The target is a protein kinase domain-containing protein from Eurotiomycetes, possibly just one domain of it.

Target sequence: MYENSSVTLAEFVHSDGTRVTDKIIGVGGTGIVIQKGQYAIKIPRLTREFDDDGGVALDESLVPKEGEYDLLADLVGSLERERAIYKRLGSHPSIMRCYNLSSADPSIQMDLIVNGDLRHYLAALETPPGKKTQLSWLINMAQTLAYIHQRRVIVADIRLDNLLVDDQLTIKFTDFGESTLMPLHWDLQGDDGDGYSILTDIGQFGAIMFEIVTGQRCKFDPMQDWKDAGDPTTSPRRDTLPTTSNVWLGHIIEKCWTQDFSSANDLAAELEQVIVRED

Starting minibinder: DRELYEILREYVPVIRYRDKSNDLEEIAKKLQSALPDDSDITFELFDDFGFILIEDDDGDNVALIFK

Modelled complex:
């Protein structure tokens, strides 16, 4: 028996009500990413429903009536929080640069990265990258994660889709829409009040390690076992994650998933000890 | 002229789904076959709703929003 579906037709619009006509290269929970020349620009995710004639309806969704939820203000607030994270992180070679942090514009202007995200980049390769390349990427990403944590940011959404591959084949962190900006005095061993922590970031890092080295999908969801257990008492169950037996770097992946690293610096240090033989 | 809108308005009344996580990709595949060859179709799934985004070469876009 079917439920009543709720499907509507809409178009994306700018905050001034004009149509978005630039190529949309990403859609997220609070923003969309459009391409303008050499730039990728994240703007509020605003839609306008078509009227009965397919014309432009008056834009009541952007101007709330008294007492109504102000969607535009909420979306702008989310982008302002993400902009604050980019400000906190500053310039770093493995973090995407936001060019417009000095303006009040509720957008995030970045370079367009032609190679795109790491998930699609790896899927397009005829052969997987060699172990030296994989290890070099993992070391750099772990060191960058340590830098992010030292600046009191929890990434919270570490996955291949949020890592970009630049034209020098450098991996860059991007998309802090789910991330948490913690106070500068925050104790690195705490959580963000929703259960995310540097340890859950390291757990998700283990999942991207598994995906890179095996080519198989892997998701680490710090909150999924709470939903399945009915009693939100602990971290994800290990039996929802793949075996690391006979997996290259499997012992390091296992340590990510069993909270055996106390910091991303410790993770990076262990990756740095790995030896890859050419012959 | 909104060619994408005119095509899609005929499909909306007949779209049925039970579970966005299982059905959204199949709906997107069916739409791909019904749209002009130069249409770019993507979809995204969130906890509360889903999107199917259709774009043409001229920069027109239409989103189907599944709540």
């Amino acid at each position: 028996m079917y439920e009543n579906s709720s499907v509507t037709l809409a178009e994306f619009v700018h905050s001034d009500g004009t149509r978005v006509t630039d190529k949309i290269i990403g859609v997220g929970g609070t923003g969309i990413v459009i391409q303008k020349g050499q730039y990728a620009i994240k703007i509020p995710r605003l839609t306008r429903e078509f009227d009965d004639d397919g014309g432009v309806a008056l834009d009541e969704s952007l101007v709330p009536k008294e007492g109504e939820y102000d969607l535009l203000a909420d979306l702008v607030g989310s982008l302002e929080r993400e902009r604050a994270i980019y400000k906190r992180l500053g310039s770093h070679p493995s973090i995407m640069r936001c060019y417009n942090l000095s303006s009040a514009d509720p957008s995030i202007q970045m370079d367009l990265i032609v190679n795109g995200d790491l998930r699609h980049y790896l899927a397009a390769l005829e052969t997987p990258p060699g172990k030296k390349t994989q290890l070099s990427w993992l070391i750099n990403m772990a060191q960058t994660l340590a830098y992010i944590h030292q600046r009191r940011v929890i990434v919270a959404d570490i996955r291949l889709d949020n890592l970009l591959v630049d034209d020098q084949l450098t991996i860059k962190f991007t998309d802090f829409g789910e991330s948490t900006l913690m106070p500068l005095h925050w104790d690195l061993q705490g959580d963000d009040g929703d259960g995310y922590s540097i340890l859950t970031d390291i757990g998700q890092f283990g999942a991207i390690m598994f995906e890179i080295v095996t080519g198989q999908r892997c998701k680490f969801d710090p909150m999924q076992d709470w939903k399945d257990a009915g009693d939100p008492t602990t971290s994800p169950r290990r039996d929802t994650l793949p075996t690391t037996s006979n997996v290259w770097l499997g012992h390091i992946i296992e340590k990510c998933w069993t909270q055996d690293f106390s910091s991303a610096n410790d993770l990076a240090a262990e990756l740095e000890q790995v030896i890859v033989r050419e012959d | 002229d909104r060619e994408l809108y005119e095509i899609l308005r005929e499909y909306v009344p007949v779209i049925r789904y039970r579970d966005k996580s299982n059905d959204l990709e199949e709906i997107a595949k069916k739409l791909q076959s019904a749209l002009p060859d130069d249409s770019d179709i993507t979809f995204e799934l969130f906890d509360d709703f889903g999107f199917i985004l259709i774009e043409d070469d001229d920069g027109d876009n239409v989103a189907l929003i599944f709540k």

All structures and binding outcomes here are predictions from a modeled interface, not measurements.

The first mutant is L8Y, in the binder's first helix, where Leu8 rests against target Leu9. I'd call L8Y a heavy loser for predicted binding compared with the starting design. The mutant can't be placed reliably on the target, so its contacts are unknown. My guess is that tyrosine is too bulky for the space beside target Leu9.

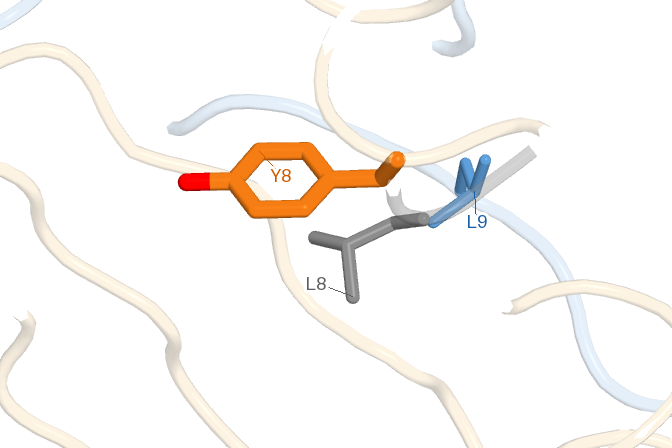
L8Y laid onto the earlier design's pose near target Leu9, with the old side chain gray, the new one orange and target residues blue. The close-ups each come from a single predicted structure, whose polar contacts are dashed; the text counts only contacts that most of the models share.

R9L replaces an arginine in the same helix that only grazes target Leu9 and Asp52. After R9L, the predicted affinity is about the same, so the starting design remains the current lead. The leucine settles against target Leu9, but binder Arg2 loses its salt bridge to target Glu11, among other shifts. The gains and losses may cancel.

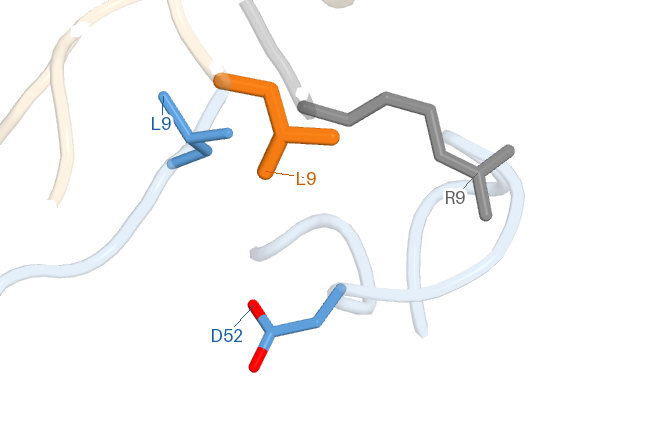
R9L with target Leu9 and Asp52.

R2L+Y17L changes two sites. Binder Arg2, in a loop, pairs with target Glu11, touches Phe50 and hydrogen-bonds to the Gly54 backbone, though it sits near the like-charged Arg19. Binder Tyr17, in the first helix, lies against target Ser5 and Val7. Carrying both changes, the binder is predicted to be weaker than the current lead. Both leucines hardly reach the target, and binder Phe51 loses contact with target Phe12 and Arg45. Leucine offers neither arginine's charge nor tyrosine's broad ring, so either change could be responsible.

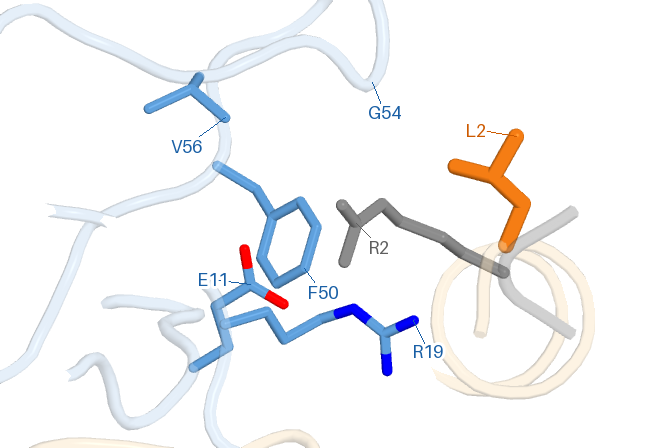
R2L with target Glu11, Arg19, Phe50, Gly54 and Val56.

R18K swaps a first-helix arginine that has no consistent contact with the target. I'd call R18K neutral for predicted binding, and it isn't kept. The lysine finds no steady partner either, as you might expect from a swap that preserves charge outside the interface. Binder Phe51 again loses its contacts with target Phe12 and Arg45, suggesting that this loss alone costs little.

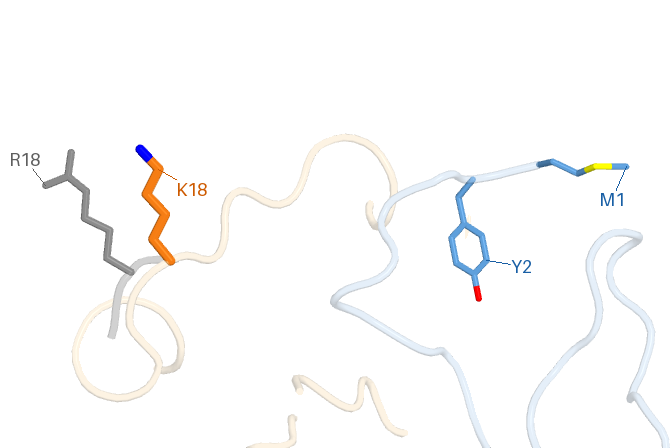
R18K with target Met1 and Tyr2.

N61G+V62I alters the binder's third strand. Asn61 hydrogen-bonds to the backbone of target Phe12 and Val20 and touches Phe12 and Ile24, while binder Val62 meets target Leu9 and Phe50. After N61G+V62I, the predicted affinity is lower, and the pair is dropped. No dependable bound structure emerges. Glycine removes the hydrogen-bonding side chain and may loosen the strand, but crowding by isoleucine could also contribute.

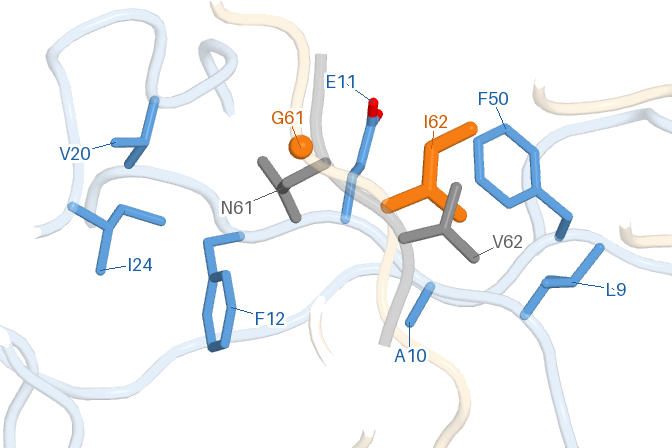
N61G+V62I with target Leu9, Phe12, Val20, Ile24 and Phe50.

E55I is on the binder's second strand, where Glu55 forms a salt bridge with target Lys23, leans on Ile24 and hydrogen-bonds to its backbone. Carrying E55I, the design is expected to bind more weakly than the current lead. Ile55 makes no lasting target contact, the binder shifts position, and its Asp40 also loses a salt bridge to target Lys23. Binder Arg9 and Arg16 pick up contacts, but these apparently don't make up for the lost polar anchor.

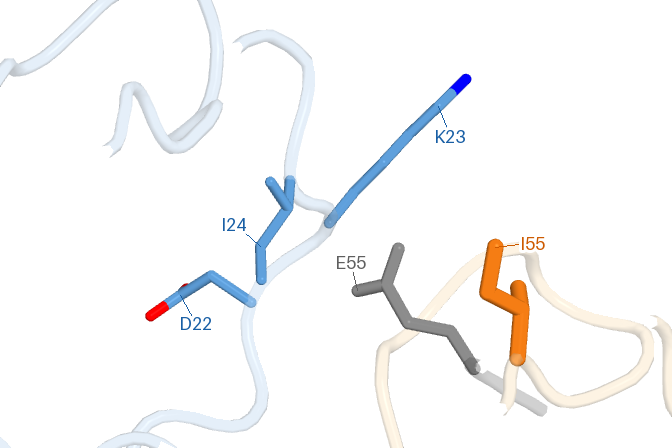
E55I with target Asp22, Lys23 and Ile24.

A63I+F66A returns to the third strand. Binder Ala63 pairs backbone to backbone with target Ala10 and touches Phe12, and binder Phe66 covers target Val7. I'd call A63I+F66A a big loser for modeled binding. There is no trustworthy placement to inspect. Isoleucine might obstruct the close strand pairing, and alanine might leave a hydrophobic gap, but this mutant can't separate the two effects.

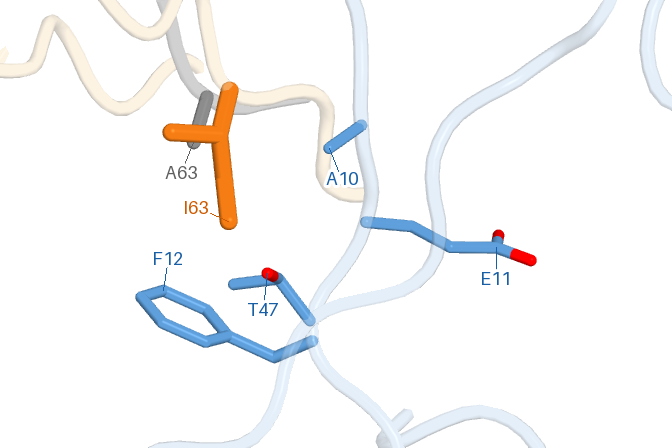
A63I with target Ala10, Glu11, Phe12 and Thr47.

E55Q puts an amide in place of the binder carboxylate that engages target Lys23 and Ile24. After E55Q, the predicted affinity is higher, and this mutant becomes the current lead. Gln55 gives up the salt bridge but still contacts target Ile24 and hydrogen-bonds to its backbone. Taken with E55I, this suggests that the hydrogen bond matters more than the charge. A neutral amide may also be cheaper to strip of water on binding.

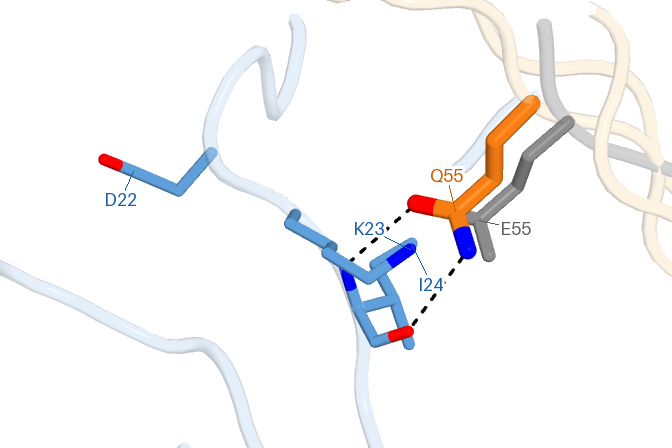
E55Q with target Asp22, Lys23 and Ile24.

V12R, made on the E55Q background, replaces a first-helix valine nestled against target Val7 and Leu9. Carrying V12R, the binder is predicted to be far weaker than the current lead. Arg12 still touches target Leu9 and gains a salt bridge to Asp52, but loses Val7. The ion pair probably doesn't repay the cost of putting a long, charged side chain on a hydrophobic patch.

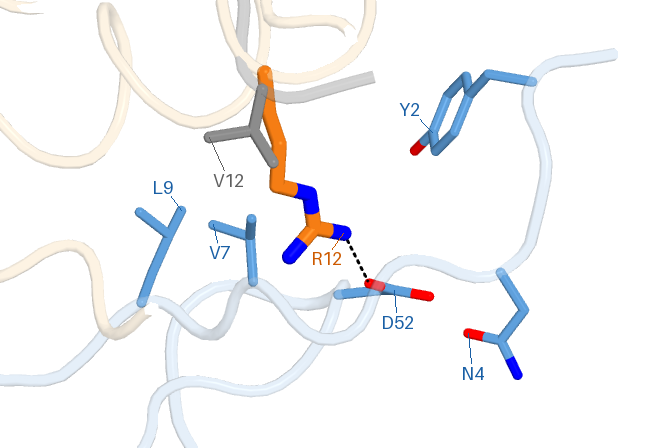
V12R with target Tyr2, Asn4, Val7, Leu9 and Asp52.

Q55L exchanges the binder glutamine that touches and hydrogen-bonds to target Ile24 for a hydrocarbon of similar size. I'd call Q55L a loser for predicted binding, by a wide margin. The modeled complex is too uncertain to read contacts from. Still, leucine, like isoleucine, has no side-chain hydrogen bond to offer, which fits a need for a polar group here.

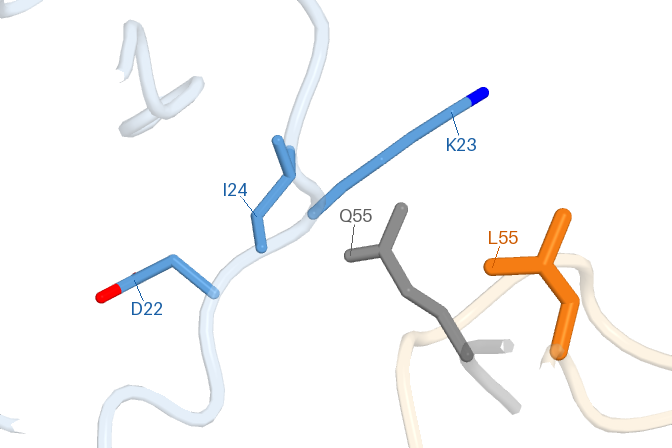
Q55L with target Asp22, Lys23 and Ile24.

R16K changes a first-helix arginine with no stable target partner in the current lead. After R16K, the computed affinity is essentially the same, and Arg16 stays. Lys16 has no regular partner either, so retaining the charge probably leaves little for the target to notice.

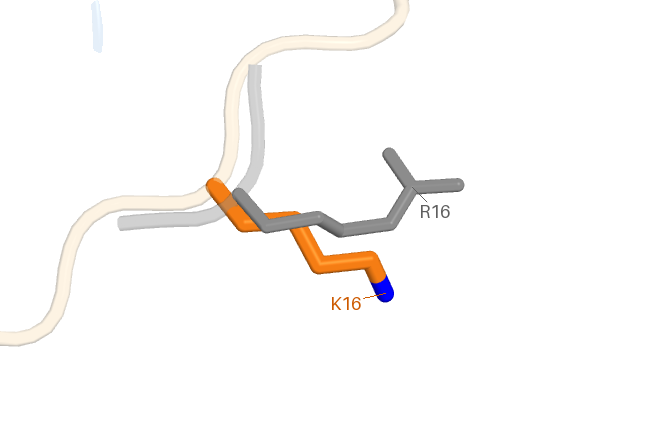
R16K, with no target residue close enough to draw.

L8Q+F51Y adds polar groups at two binder sites. Leu8 now only brushes target Leu9, while Phe51, on the binder's second strand, sits against target Phe12 and Val27. Carrying L8Q+F51Y, the design is expected to be a much weaker binder than the current lead. It finds no convincing bound position. Either polar group might be awkward to bury, at the interface or within the binder's own fold.

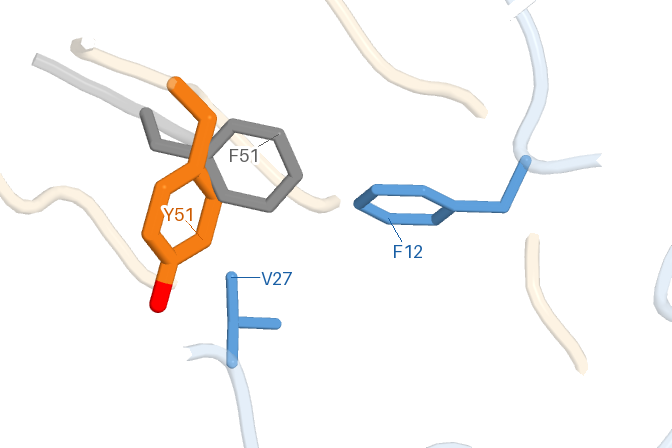
F51Y with target Phe12 and Val27.

L64Y enlarges a third-strand leucine that contacts target Val7 and Leu9. I'd call L64Y a loser for predicted binding. Tyr64 reaches the same two residues, but binder Asp1 loses a backbone hydrogen bond to target Arg19, and binder Arg2 loses its salt bridge to target Glu11. The larger ring may nudge the binder enough to disturb its N-terminus.

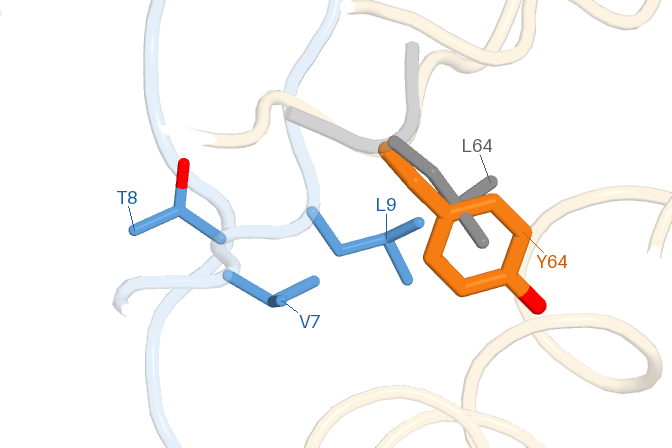
L64Y with target Val7, Thr8 and Leu9.

F51W+V62A grows one binder side chain and trims another. Phe51 touches target Phe12 and Val27, and binder Val62 touches target Leu9. After F51W+V62A, the modeled affinity is lower, so the current lead stands. Trp51 keeps target Phe12 and trades Val27 for Arg45, binder Ala62 scarcely reaches target Leu9 and Ala10, and binder Leu53 comes away from target Phe12. Looser hydrophobic packing is a plausible cause, though I can't assign it to one change.

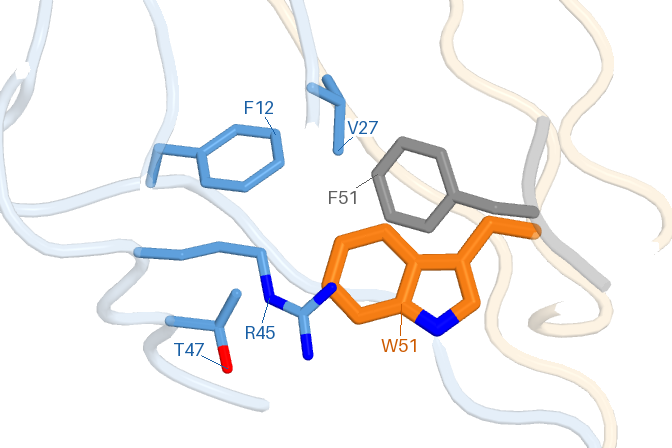
F51W with target Phe12, Val27, Arg45 and Thr47.

Y5F+I65L involves the binder's first helix and third strand. Tyr5 lies against target Leu9, Phe50 and Gly54 and hydrogen-bonds to the Gly54 backbone, while binder Ile65 pairs through its backbone with target Thr8. Carrying Y5F+I65L, the binder is predicted to be stronger than the current lead, and both changes are kept. Phe5 retains target Leu9 and Phe50 but lets go of Gly54. Binder Leu65 preserves the backbone pairing and adds contacts with target Ala10, Thr47 and Glu49. Leucine's shape may fit better, and the tyrosine hydroxyl seems dispensable, but neither change is tested alone.

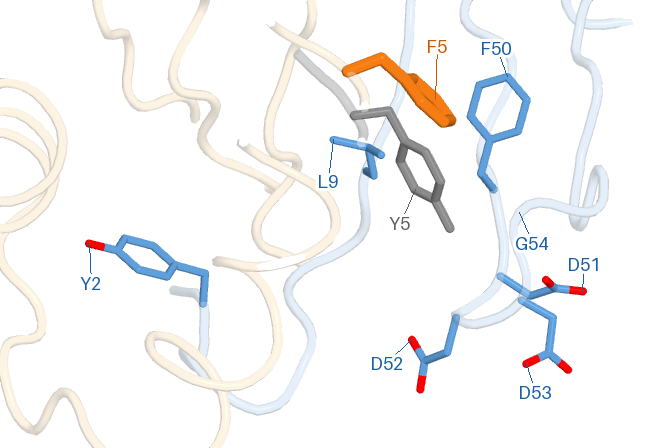
Y5F with target Leu9, Phe50, Gly54 and nearby residues.

The best design overall carries Y5F+E55Q+I65L. It has a confidently modeled interface and is predicted to bind far better than the starting design.

Final sequence: DRELFEILREYVPVIRYRDKSNDLEEIAKKLQSALPDDSDITFELFDDFGFILIQDDDGDNVALLFK

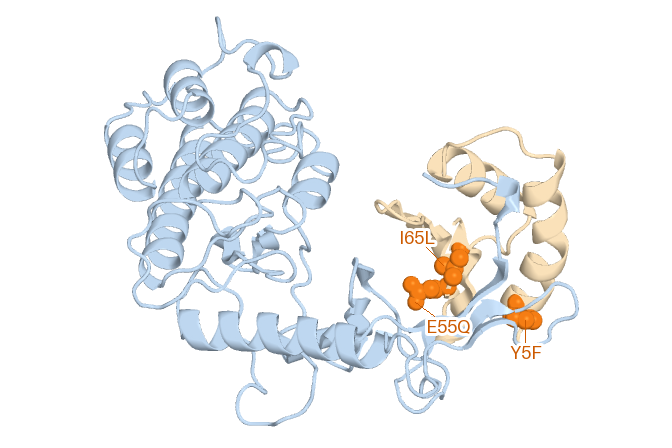
The whole final complex, with the target pale blue, the binder pale orange and the side chains changed by Y5F+E55Q+I65L as orange spheres.

For this target, the predictions favor a binder strand that pairs with the backbone of target Ala10 and Thr8, using a small alanine at binder position 63 and a leucine at 65. Around it they favor hydrophobic side chains, with binder Phe5, Val62, Leu64 and Phe66 covering target Val7, Leu9 and Phe50, and binder Phe51 and Leu53 meeting target Phe12, Ile24 and Val27. Neutral amides suit the target backbone at Ile24 and Val20, with better evidence for binder Gln55 than for Asn61. The best model also keeps salt bridges from binder Arg2 and Asp40 to target Glu11 and Lys23, respectively.

The predictions argue against aliphatic residues at binder position 55, tyrosine at 8 or 64, and arginine in place of the compact Val12. Swapping arginine for lysine at 16 or 18 makes little predicted difference, and a new salt bridge looks like a poor trade if it disrupts hydrophobic packing.